# Nanobody substitutions against a Methylobacter helix-turn-helix protein

The target was a helix-turn-helix domain-containing protein from Methylobacter sp. BBA5.1, possibly just one domain of it.

Target: MSDIAPTSVAFPVNGTEKLAAKKYIVRLSKEERNDLEGLVRRGKAVAYKRLHAEILLKADVSPLGGQWTDRQISEAFGISTRTVERVRQRLVEKGLEAALERAKQQ

Starting nanobody (VHH): QVQLVESGGGLVQAGGSLRLSCAASGSISNILVMGWYRQAPGKQRELVATINFEGDTDYADSVKGRFTISRDNAKNTVYLQMNSLKPEDTAVYYCRHLIERSGGLHNYWGQGTQVTVSS

The predicted pose of the binder on its target:
């Protein structure tokens, strides 16, 4: 059984690391959250953008955000914690549109 | 409609090597992430290695430097090269793929392949 879109946190949010110790903190504005939630609800969103949107919604430390650790996000989607951190980094450094795009193909 | 088939497991002496393969078949379009997990008797299933669509890899600390994940996109196949095997690597190894289908992202799991490392 595949299950990608849980609506609740399955893990404790107080993992082995403090949020303030993370190098790229995702804190979504209302507008950014609305955009991401809309993208996730669309049935025809490009798959990698949907994945990146889900990562950001889980990582968001604001009260309405998922507040998941990188490890929790990694386990839910089967991606590396480096990938999770890279998506967070792109949001912080380059904004929402940049974070939703795929990285330059090598 | 998507099937993952692992192969390459078996019995090997400590210090030896094995190469696991996981071939995906069926209606495959957007495989976003491929990975290997393992479960030893009495233990929780743990992540061993992942590789995403961008080529980024991640490894459990216990296997870094000994295991290498790679993929062949033309064959929809992911590999796990396991070197310097130890008795504690004994487990059932499962492959996992995150695949886009029907407008959503779905995890698929193989049935597992046994790896036994004798001392």
């Amino acid at each position: 059984m595949s299950d990608i879109a849980p609506t609740s946190v399955a893990f404790p949010v107080n993992g082995t690391e403090k949020l303030a110790a993370k190098k790229y903190i995702v804190r979504l504005s209302k507008e950014e959250r609305n955009d991401l939630e809309g993208l996730v609800r669309r049935g025809k969103a490009v798959a990698y953008k949907r994945l990146h949107a889900e990562i950001l919604l889980k990582a968001d430390v604001s009260p309405l955000g998922g507040q998941w650790t990188d490890r929790q996000i990694s386990e839910a989607f089967g991606i590396s914690t480096r990938t999770v951190e890279r998506v967070r980094q792109r949001l912080v450094e380059k904004g929402l549109e940049a974070a939703l795009e795929r990285a330059k193909q090598q | 409609q998507v099937q993952l088939v692992e192969s390459g497991g078996g019995l090997v002496q400590a210090g030896g090597s094995l190469r696991l393969s996981c071939a995906a078949s069926g209606s495959i379009s957007n495989i976003l992430v491929m990975g290997w997990y393992r479960q030893a008797p009495g233990k929780q299933r743990e992540l061993v290695a992942t590789i995403n669509f961008e080529g980024d890899t991640d490894y459990a600390d216990s296997v870094k430097g000994r295991f290498t994940i790679s993929r062949d996109n033309a064959k929809n196949t992911v590999y796990l090269q396991m070197n310097s095997l130890k008795p504690e690597d004994t487990a059932v190894y499962y492959c996992r793929h995150l695949i886009e289908r029907s407008g959503g992202l779905h995890n698929y799991w193989g049935q597992g392949t046994q790896v036994t490392v004798s001392s």

Numbering is sequential along each chain, without an antibody scheme. The site combined a largely nonpolar helical patch of the target (A47, Y48, L51, F77) with basic residues (R50, R86, R102) and exposed backbone (E75, A76, A103). All structures and binding outcomes here were computed, not measured.

Each mutant was built on and compared with the baseline, the best design so far. Substitutions always refer to the binder.

## 1. T50F + L105F

T50F + L105F was predicted to bind more weakly. Binder T50 in CDR2 had grazed target G78 and S80, while L105 in CDR3 had packed against target R50 and L51. The mutant had no reliable pose, so neither new ring could be singled out.

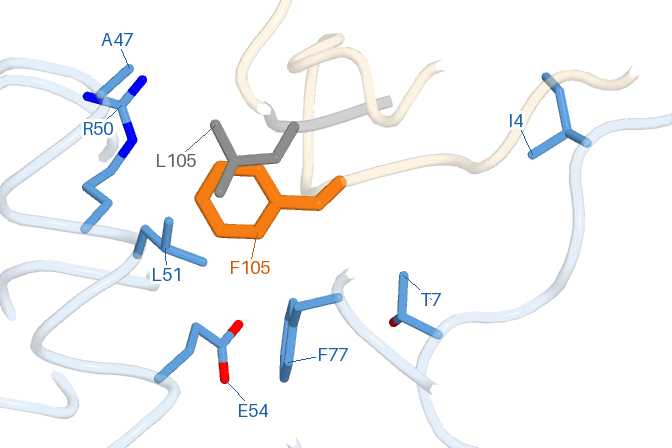
L105F near target R50 and L51, with the old side chain gray, the new one orange and target residues blue. The close-ups each come from a single predicted structure, whose polar contacts are dashed; the text counts only contacts that most of the models share.

## 2. L98I + L105T

With L98I + L105T, predicted binding was reduced. Both CDR3 leucines had touched target L51, and L98 also reached target F77. Branching closer to the backbone may have spoiled this packing, but the new contacts could not be established.

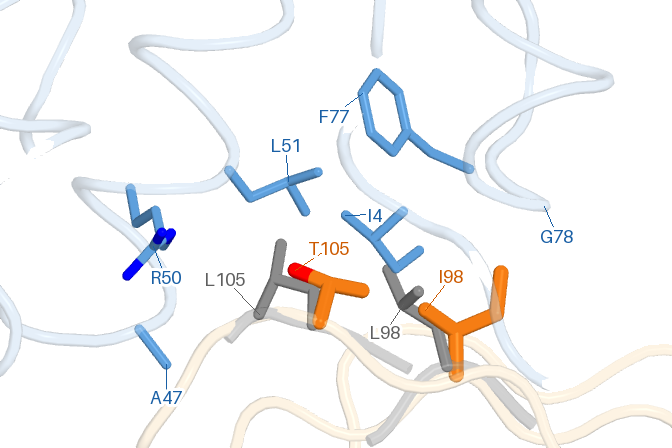
L98I + L105T, overlaid on the baseline pose near target R50, L51 and F77.

## 3. D56E + R96K

D56E + R96K was predicted to be harmful. D56 in CDR2 had formed a salt bridge with target R86, and R96 in CDR3 had hydrogen-bonded to the backbone of target E75 and A76. No dependable pose emerged although both charges were kept, suggesting that reach or hydrogen-bond geometry mattered.

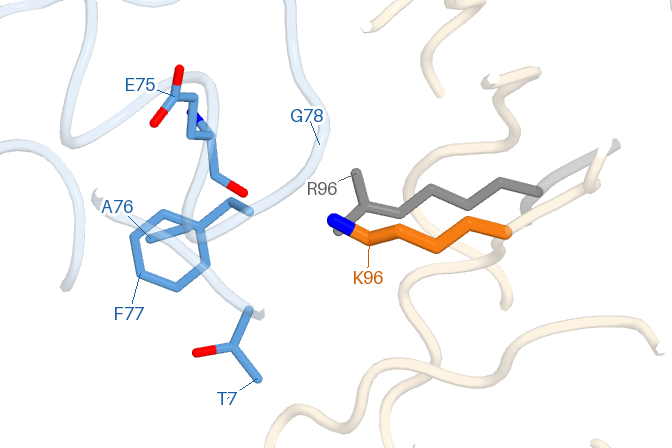
R96K beside target E75, A76 and G78.

## 4. N52S + D56G + E100L

Predicted binding fell with N52S + D56G + E100L. Binder N52 in CDR2 had only brushed target T83, D56 had paired with target R86, and E100 in CDR3 had rested on target A47. Removing two acids from a basic site may have been costly, though the mutant's placement was uncertain.

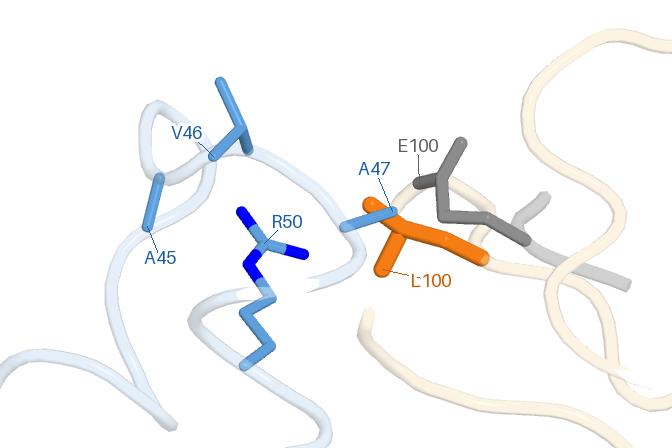
E100L near target A47 and R50.

## 5. E54Q + L98F

The E54Q + L98F mutant was predicted to bind more weakly. Binder E54 in CDR2 had hydrogen-bonded to the backbone of target A103, and L98 had lain against target L51 and F77. Either the lost charge or the larger side chain could explain why no convincing complex was found.

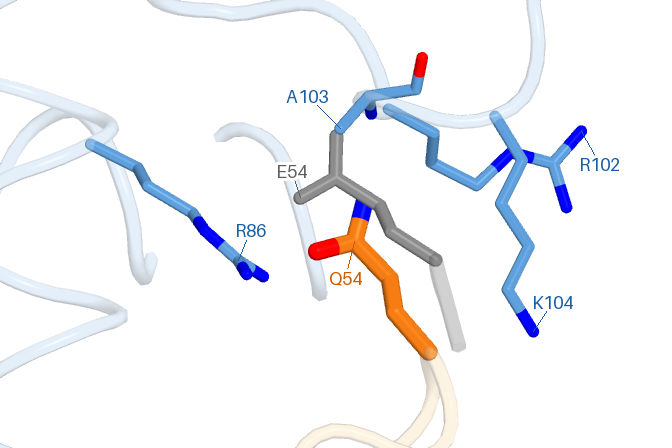
E54Q beside target R102, A103 and K104.

## 6. L98I + G104Q

L98I + G104Q reduced predicted binding. It reshaped the side chain facing target L51 and F77 and replaced a CDR3 glycine that had skimmed target R50. Without a trustworthy pose, altered packing could not be separated from altered loop shape.

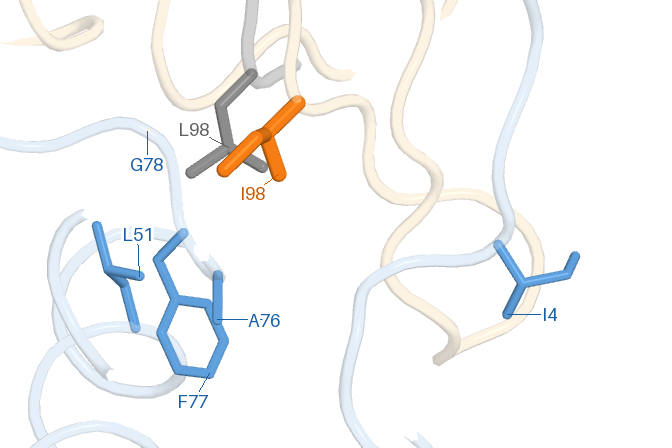
L98I near target L51 and F77.

## 7. G104L

On its own, G104L was predicted to be harmful. The glycine had hardly met target R50, yet its replacement left the binding mode unresolved. Since glutamine had also appeared in a weaker prediction, the loop may have needed glycine's flexibility or small size.

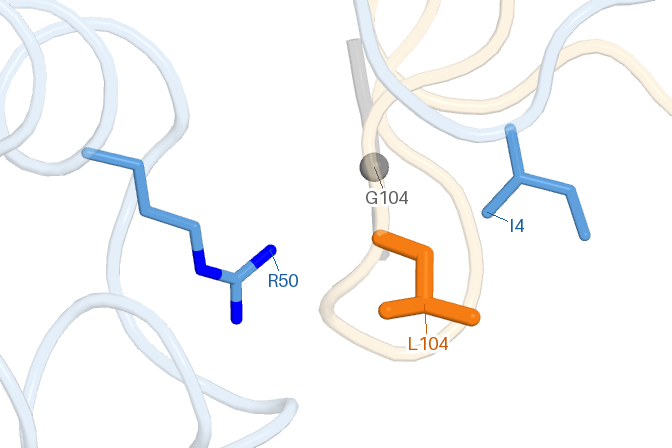
G104L near target I4 and R50.

## 8. L98I + L105I

Predicted binding was reduced by L98I + L105I. The leucines had covered target R50, L51 and F77, whereas the isoleucine mutant could not be placed reliably. These residues are isomers, so shape was a likelier cause than hydrophobicity.

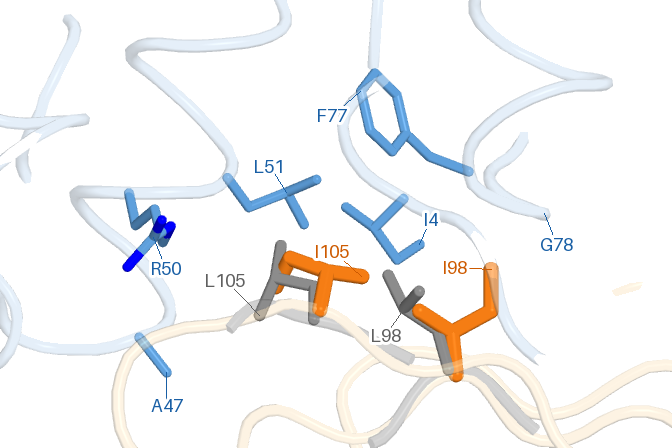
L98I + L105I, superimposed on the baseline pose near target R50, L51 and F77.

## 9. T57W + E100V + H106L

T57W + E100V + H106L was predicted to bind more weakly. T57 in CDR2 and H106 in CDR3 had lightly touched target R82 and I4, respectively, and E100 had packed against target A47. Three more hydrophobic side chains yielded no credible pose, and the cause remained unclear.

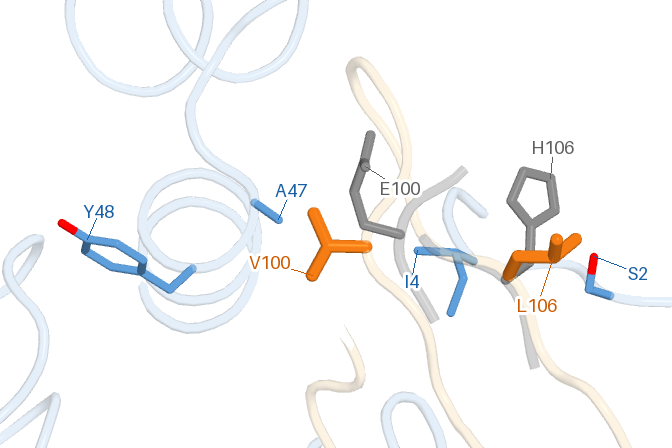
E100V + H106L, laid onto the baseline pose near target I4 and A47.

## 10. L32M

The single substitution L32M was predicted to be harmful. L32 in CDR1 had nestled against target A47 and L51, while methionine gave no well-defined complex. Both are nonpolar, so the patch probably preferred leucine's particular shape.

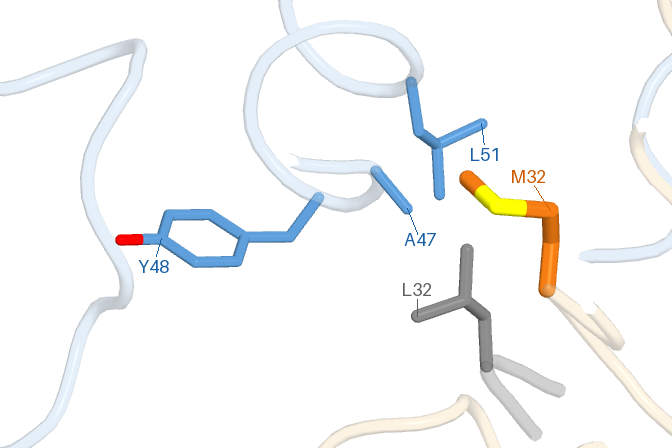
L32M facing target A47, Y48 and L51.

## 11. D58P + L98A + N107G

For D58P + L98A + N107G, predicted binding was reduced. D58 in CDR2 had leaned on target S80, L98 had covered target L51 and F77, and N107 in CDR3 had brushed the target's N-terminus, A76 and F77. The pose became uncertain, plausibly because alanine left a gap or because proline and glycine altered the loops.

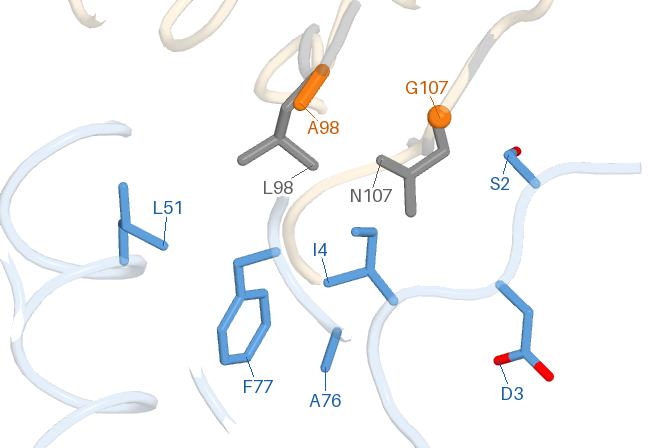
L98A + N107G, overlaid on the baseline pose near target D3, L51 and F77.

## 12. T57I + L105F

T57I + L105F was predicted to bind much more tightly and became the baseline. F105 kept leucine's packing against target R50 and L51 and added a backbone-to-backbone hydrogen bond with target A5. I57 made no lasting target contact, but nearby the backbone of binder Y59 hydrogen-bonded to target R82, and framework D61 formed a salt bridge with that arginine. Binder E100 also gained packing against target R50.

Neither substitution was tested alone, so the credit could not be divided. L105F had also been in mutant 1, which suggested that T50F was the liability there or that the ring needed I57.

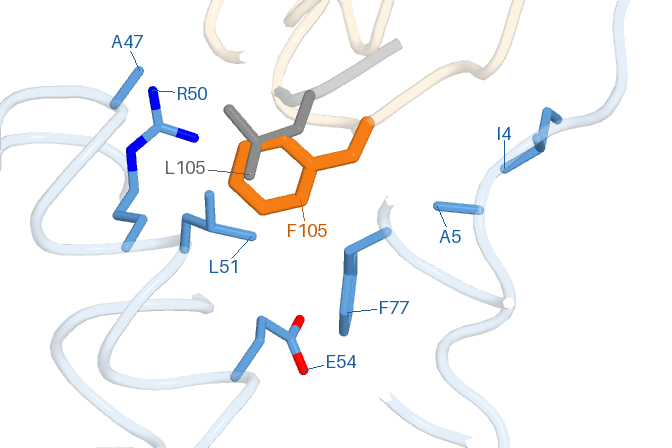
L105F near target A5, R50 and L51.

## 13. E54D

E54D improved predicted binding and was carried forward. In the baseline, binder E54 packed against target R102 but no longer hydrogen-bonded to the backbone of target A103. Aspartate kept the packing and restored the bond, perhaps because the shorter acid fitted better. The gain came despite the loss of three binder contacts: Y59 with target R82, F105 with target A5 and H106 with target I4.

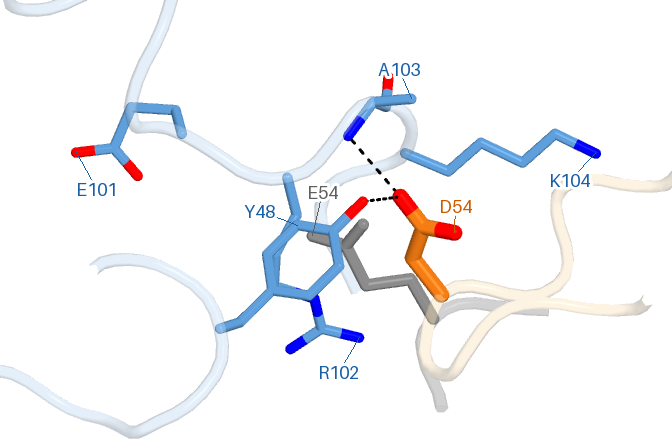
E54D beside target R102, A103 and K104.

## 14. F53L + D54I + F105Y

F53L + D54I + F105Y was predicted to bind far more weakly. F53 and D54 in CDR2 had both touched target R102, and F105 had covered target R50 and L51. Isoleucine could not reproduce aspartate's side-chain hydrogen bond to target A103, but with two rings also changed and no reliable pose, that was only one possible cause.

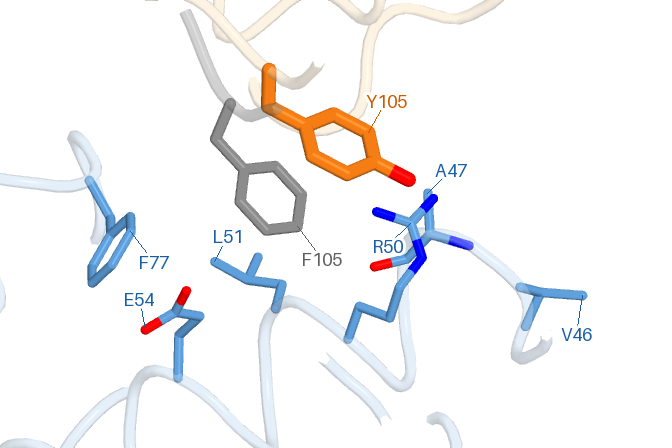
F105Y, superimposed on the baseline pose near target R50 and L51.

## 15. L32D + D54S + L98Y

Predicted binding dropped sharply with L32D + D54S + L98Y. The leucines had covered target A47, L51 and F77, and D54 had engaged target R102 and A103. No convincing arrangement remained. Placing a charge and a bulky polar ring against a nonpolar patch was probably unfavorable, and losing the acid at 54 may have contributed.

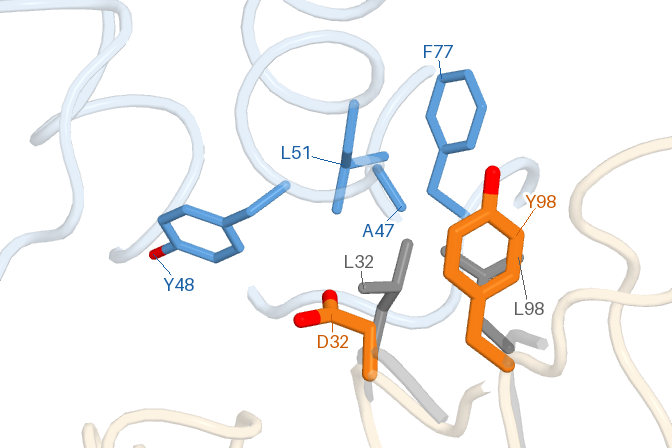
L32D + L98Y, laid onto the baseline pose near target A47, L51 and F77.

## 16. L32R + R96E

L32R + R96E was predicted to be very harmful. Arginine put a charge where L32 had met target A47 and L51. Glutamate, unlike R96, could not donate hydrogen bonds to the backbone of target E75 and A76. Either change might explain why the mutant lacked a dependable pose.

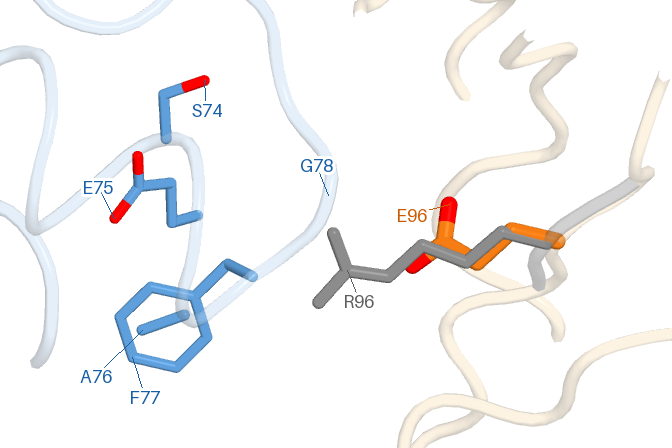
R96E, overlaid on the baseline pose near target E75, A76 and G78.

## 17. N52L + F53Y + E100D

N52L + F53Y + E100D was predicted to bind more tightly and replaced the baseline. Y53 kept the contact with target R102, added packing against target Y48 and hydrogen-bonded to target H52, a bond that phenylalanine's side chain cannot make. D100 preserved the salt bridge that E100 had by then formed with target R50, and still touched target A47. L52, like asparagine, only grazed target I79 and T83.

The three contacts lost in mutant 13 returned, while binder D58 stopped packing against target R82. Tyrosine offered the most direct explanation, but its effect was not isolated.

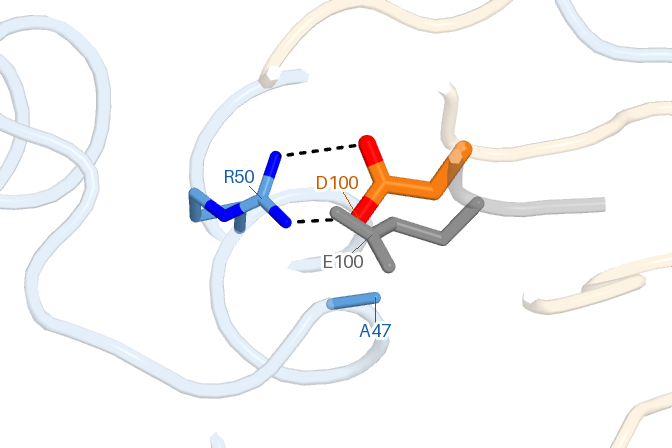
E100D beside target A47 and R50.

## 18. D56N + G103S

Predicted binding was essentially unchanged by D56N + G103S, and the baseline stayed. N56 replaced the salt bridge to target R86 with a hydrogen bond, so a neutral partner appeared sufficient. G103 in CDR3 had by now only skimmed target R50, and serine made no persistent contact. Binder D58 regained target R82, while the same three contacts of Y59, F105 and H106 vanished again, suggesting that they were not decisive.

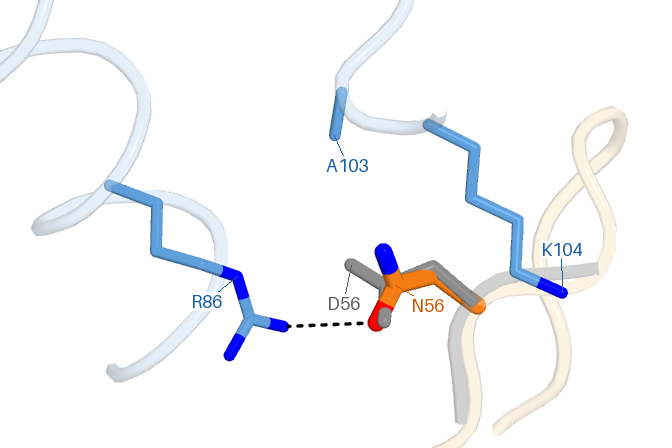
D56N near target R86.

## 19. L32I + V33H

With L32I + V33H, predicted binding was greatly reduced. L32 had packed against target A47, Y48 and L51, but isoleucine reached only A47. Its CDR1 neighbor H33 traded valine's packing against target I79 for contact with target G78 and hydrogen bonds to the backbone of target F77 and G78. Binder Y53 also lost target Y48, H52 and R102. The new hydrogen bonds apparently could not compensate for these losses.

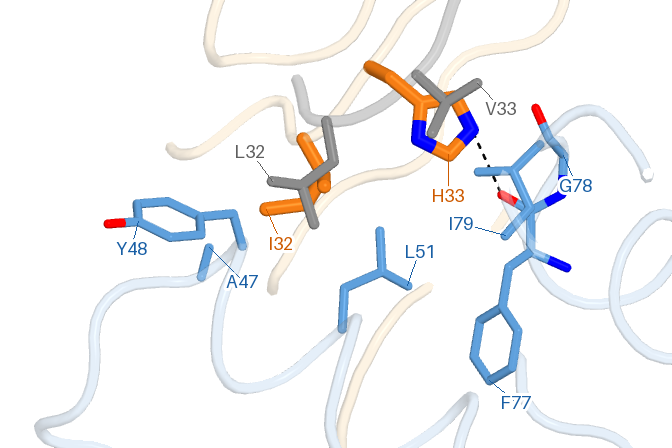
L32I + V33H near target A47, L51, G78 and I79.

## What this target wants from a binder

Mutant 17 was the best design overall. It carried N52L + F53Y + E54D + T57I + E100D + L105F and was predicted to bind much more tightly than the start, with a confidently modelled interface.

Final nanobody: QVQLVESGGGLVQAGGSLRLSCAASGSISNILVMGWYRQAPGKQRELVATILYDGDIDYADSVKGRFTISRDNAKNTVYLQMNSLKPEDTAVYYCRHLIDRSGGFHNYWGQGTQVTVSS

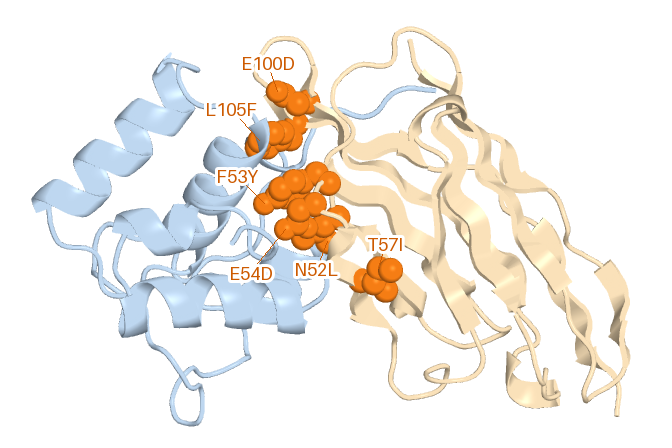
The final complex, with the target pale blue, the binder pale orange and side chains that differ from the start as orange spheres.

The predictions favored nonpolar side chains of a specific shape over target A47, Y48, L51, F77 and I79: leucine at binder 32 and 98, valine at 33 and phenylalanine at 105. Tyrosine at binder 53 supplied both packing and a hydrogen bond to target H52.

Around this core, they favored acids facing the target's basic residues: binder D54 by target R102 and the A103 backbone, D100 by R50, D61 by R82, and D56 and D58 by R86. Asparagine also appeared tolerable at 56. Binder R96 provided hydrogen-bond donors for the target backbone at E75 and A76.

The predictions argued against charges or even similar nonpolar residues at binder 32, replacing L98 or R96, and adding bulk at G104. Only L32M, G104L and E54D were tested alone, so the other preferences rested on combined substitutions and modelled contacts.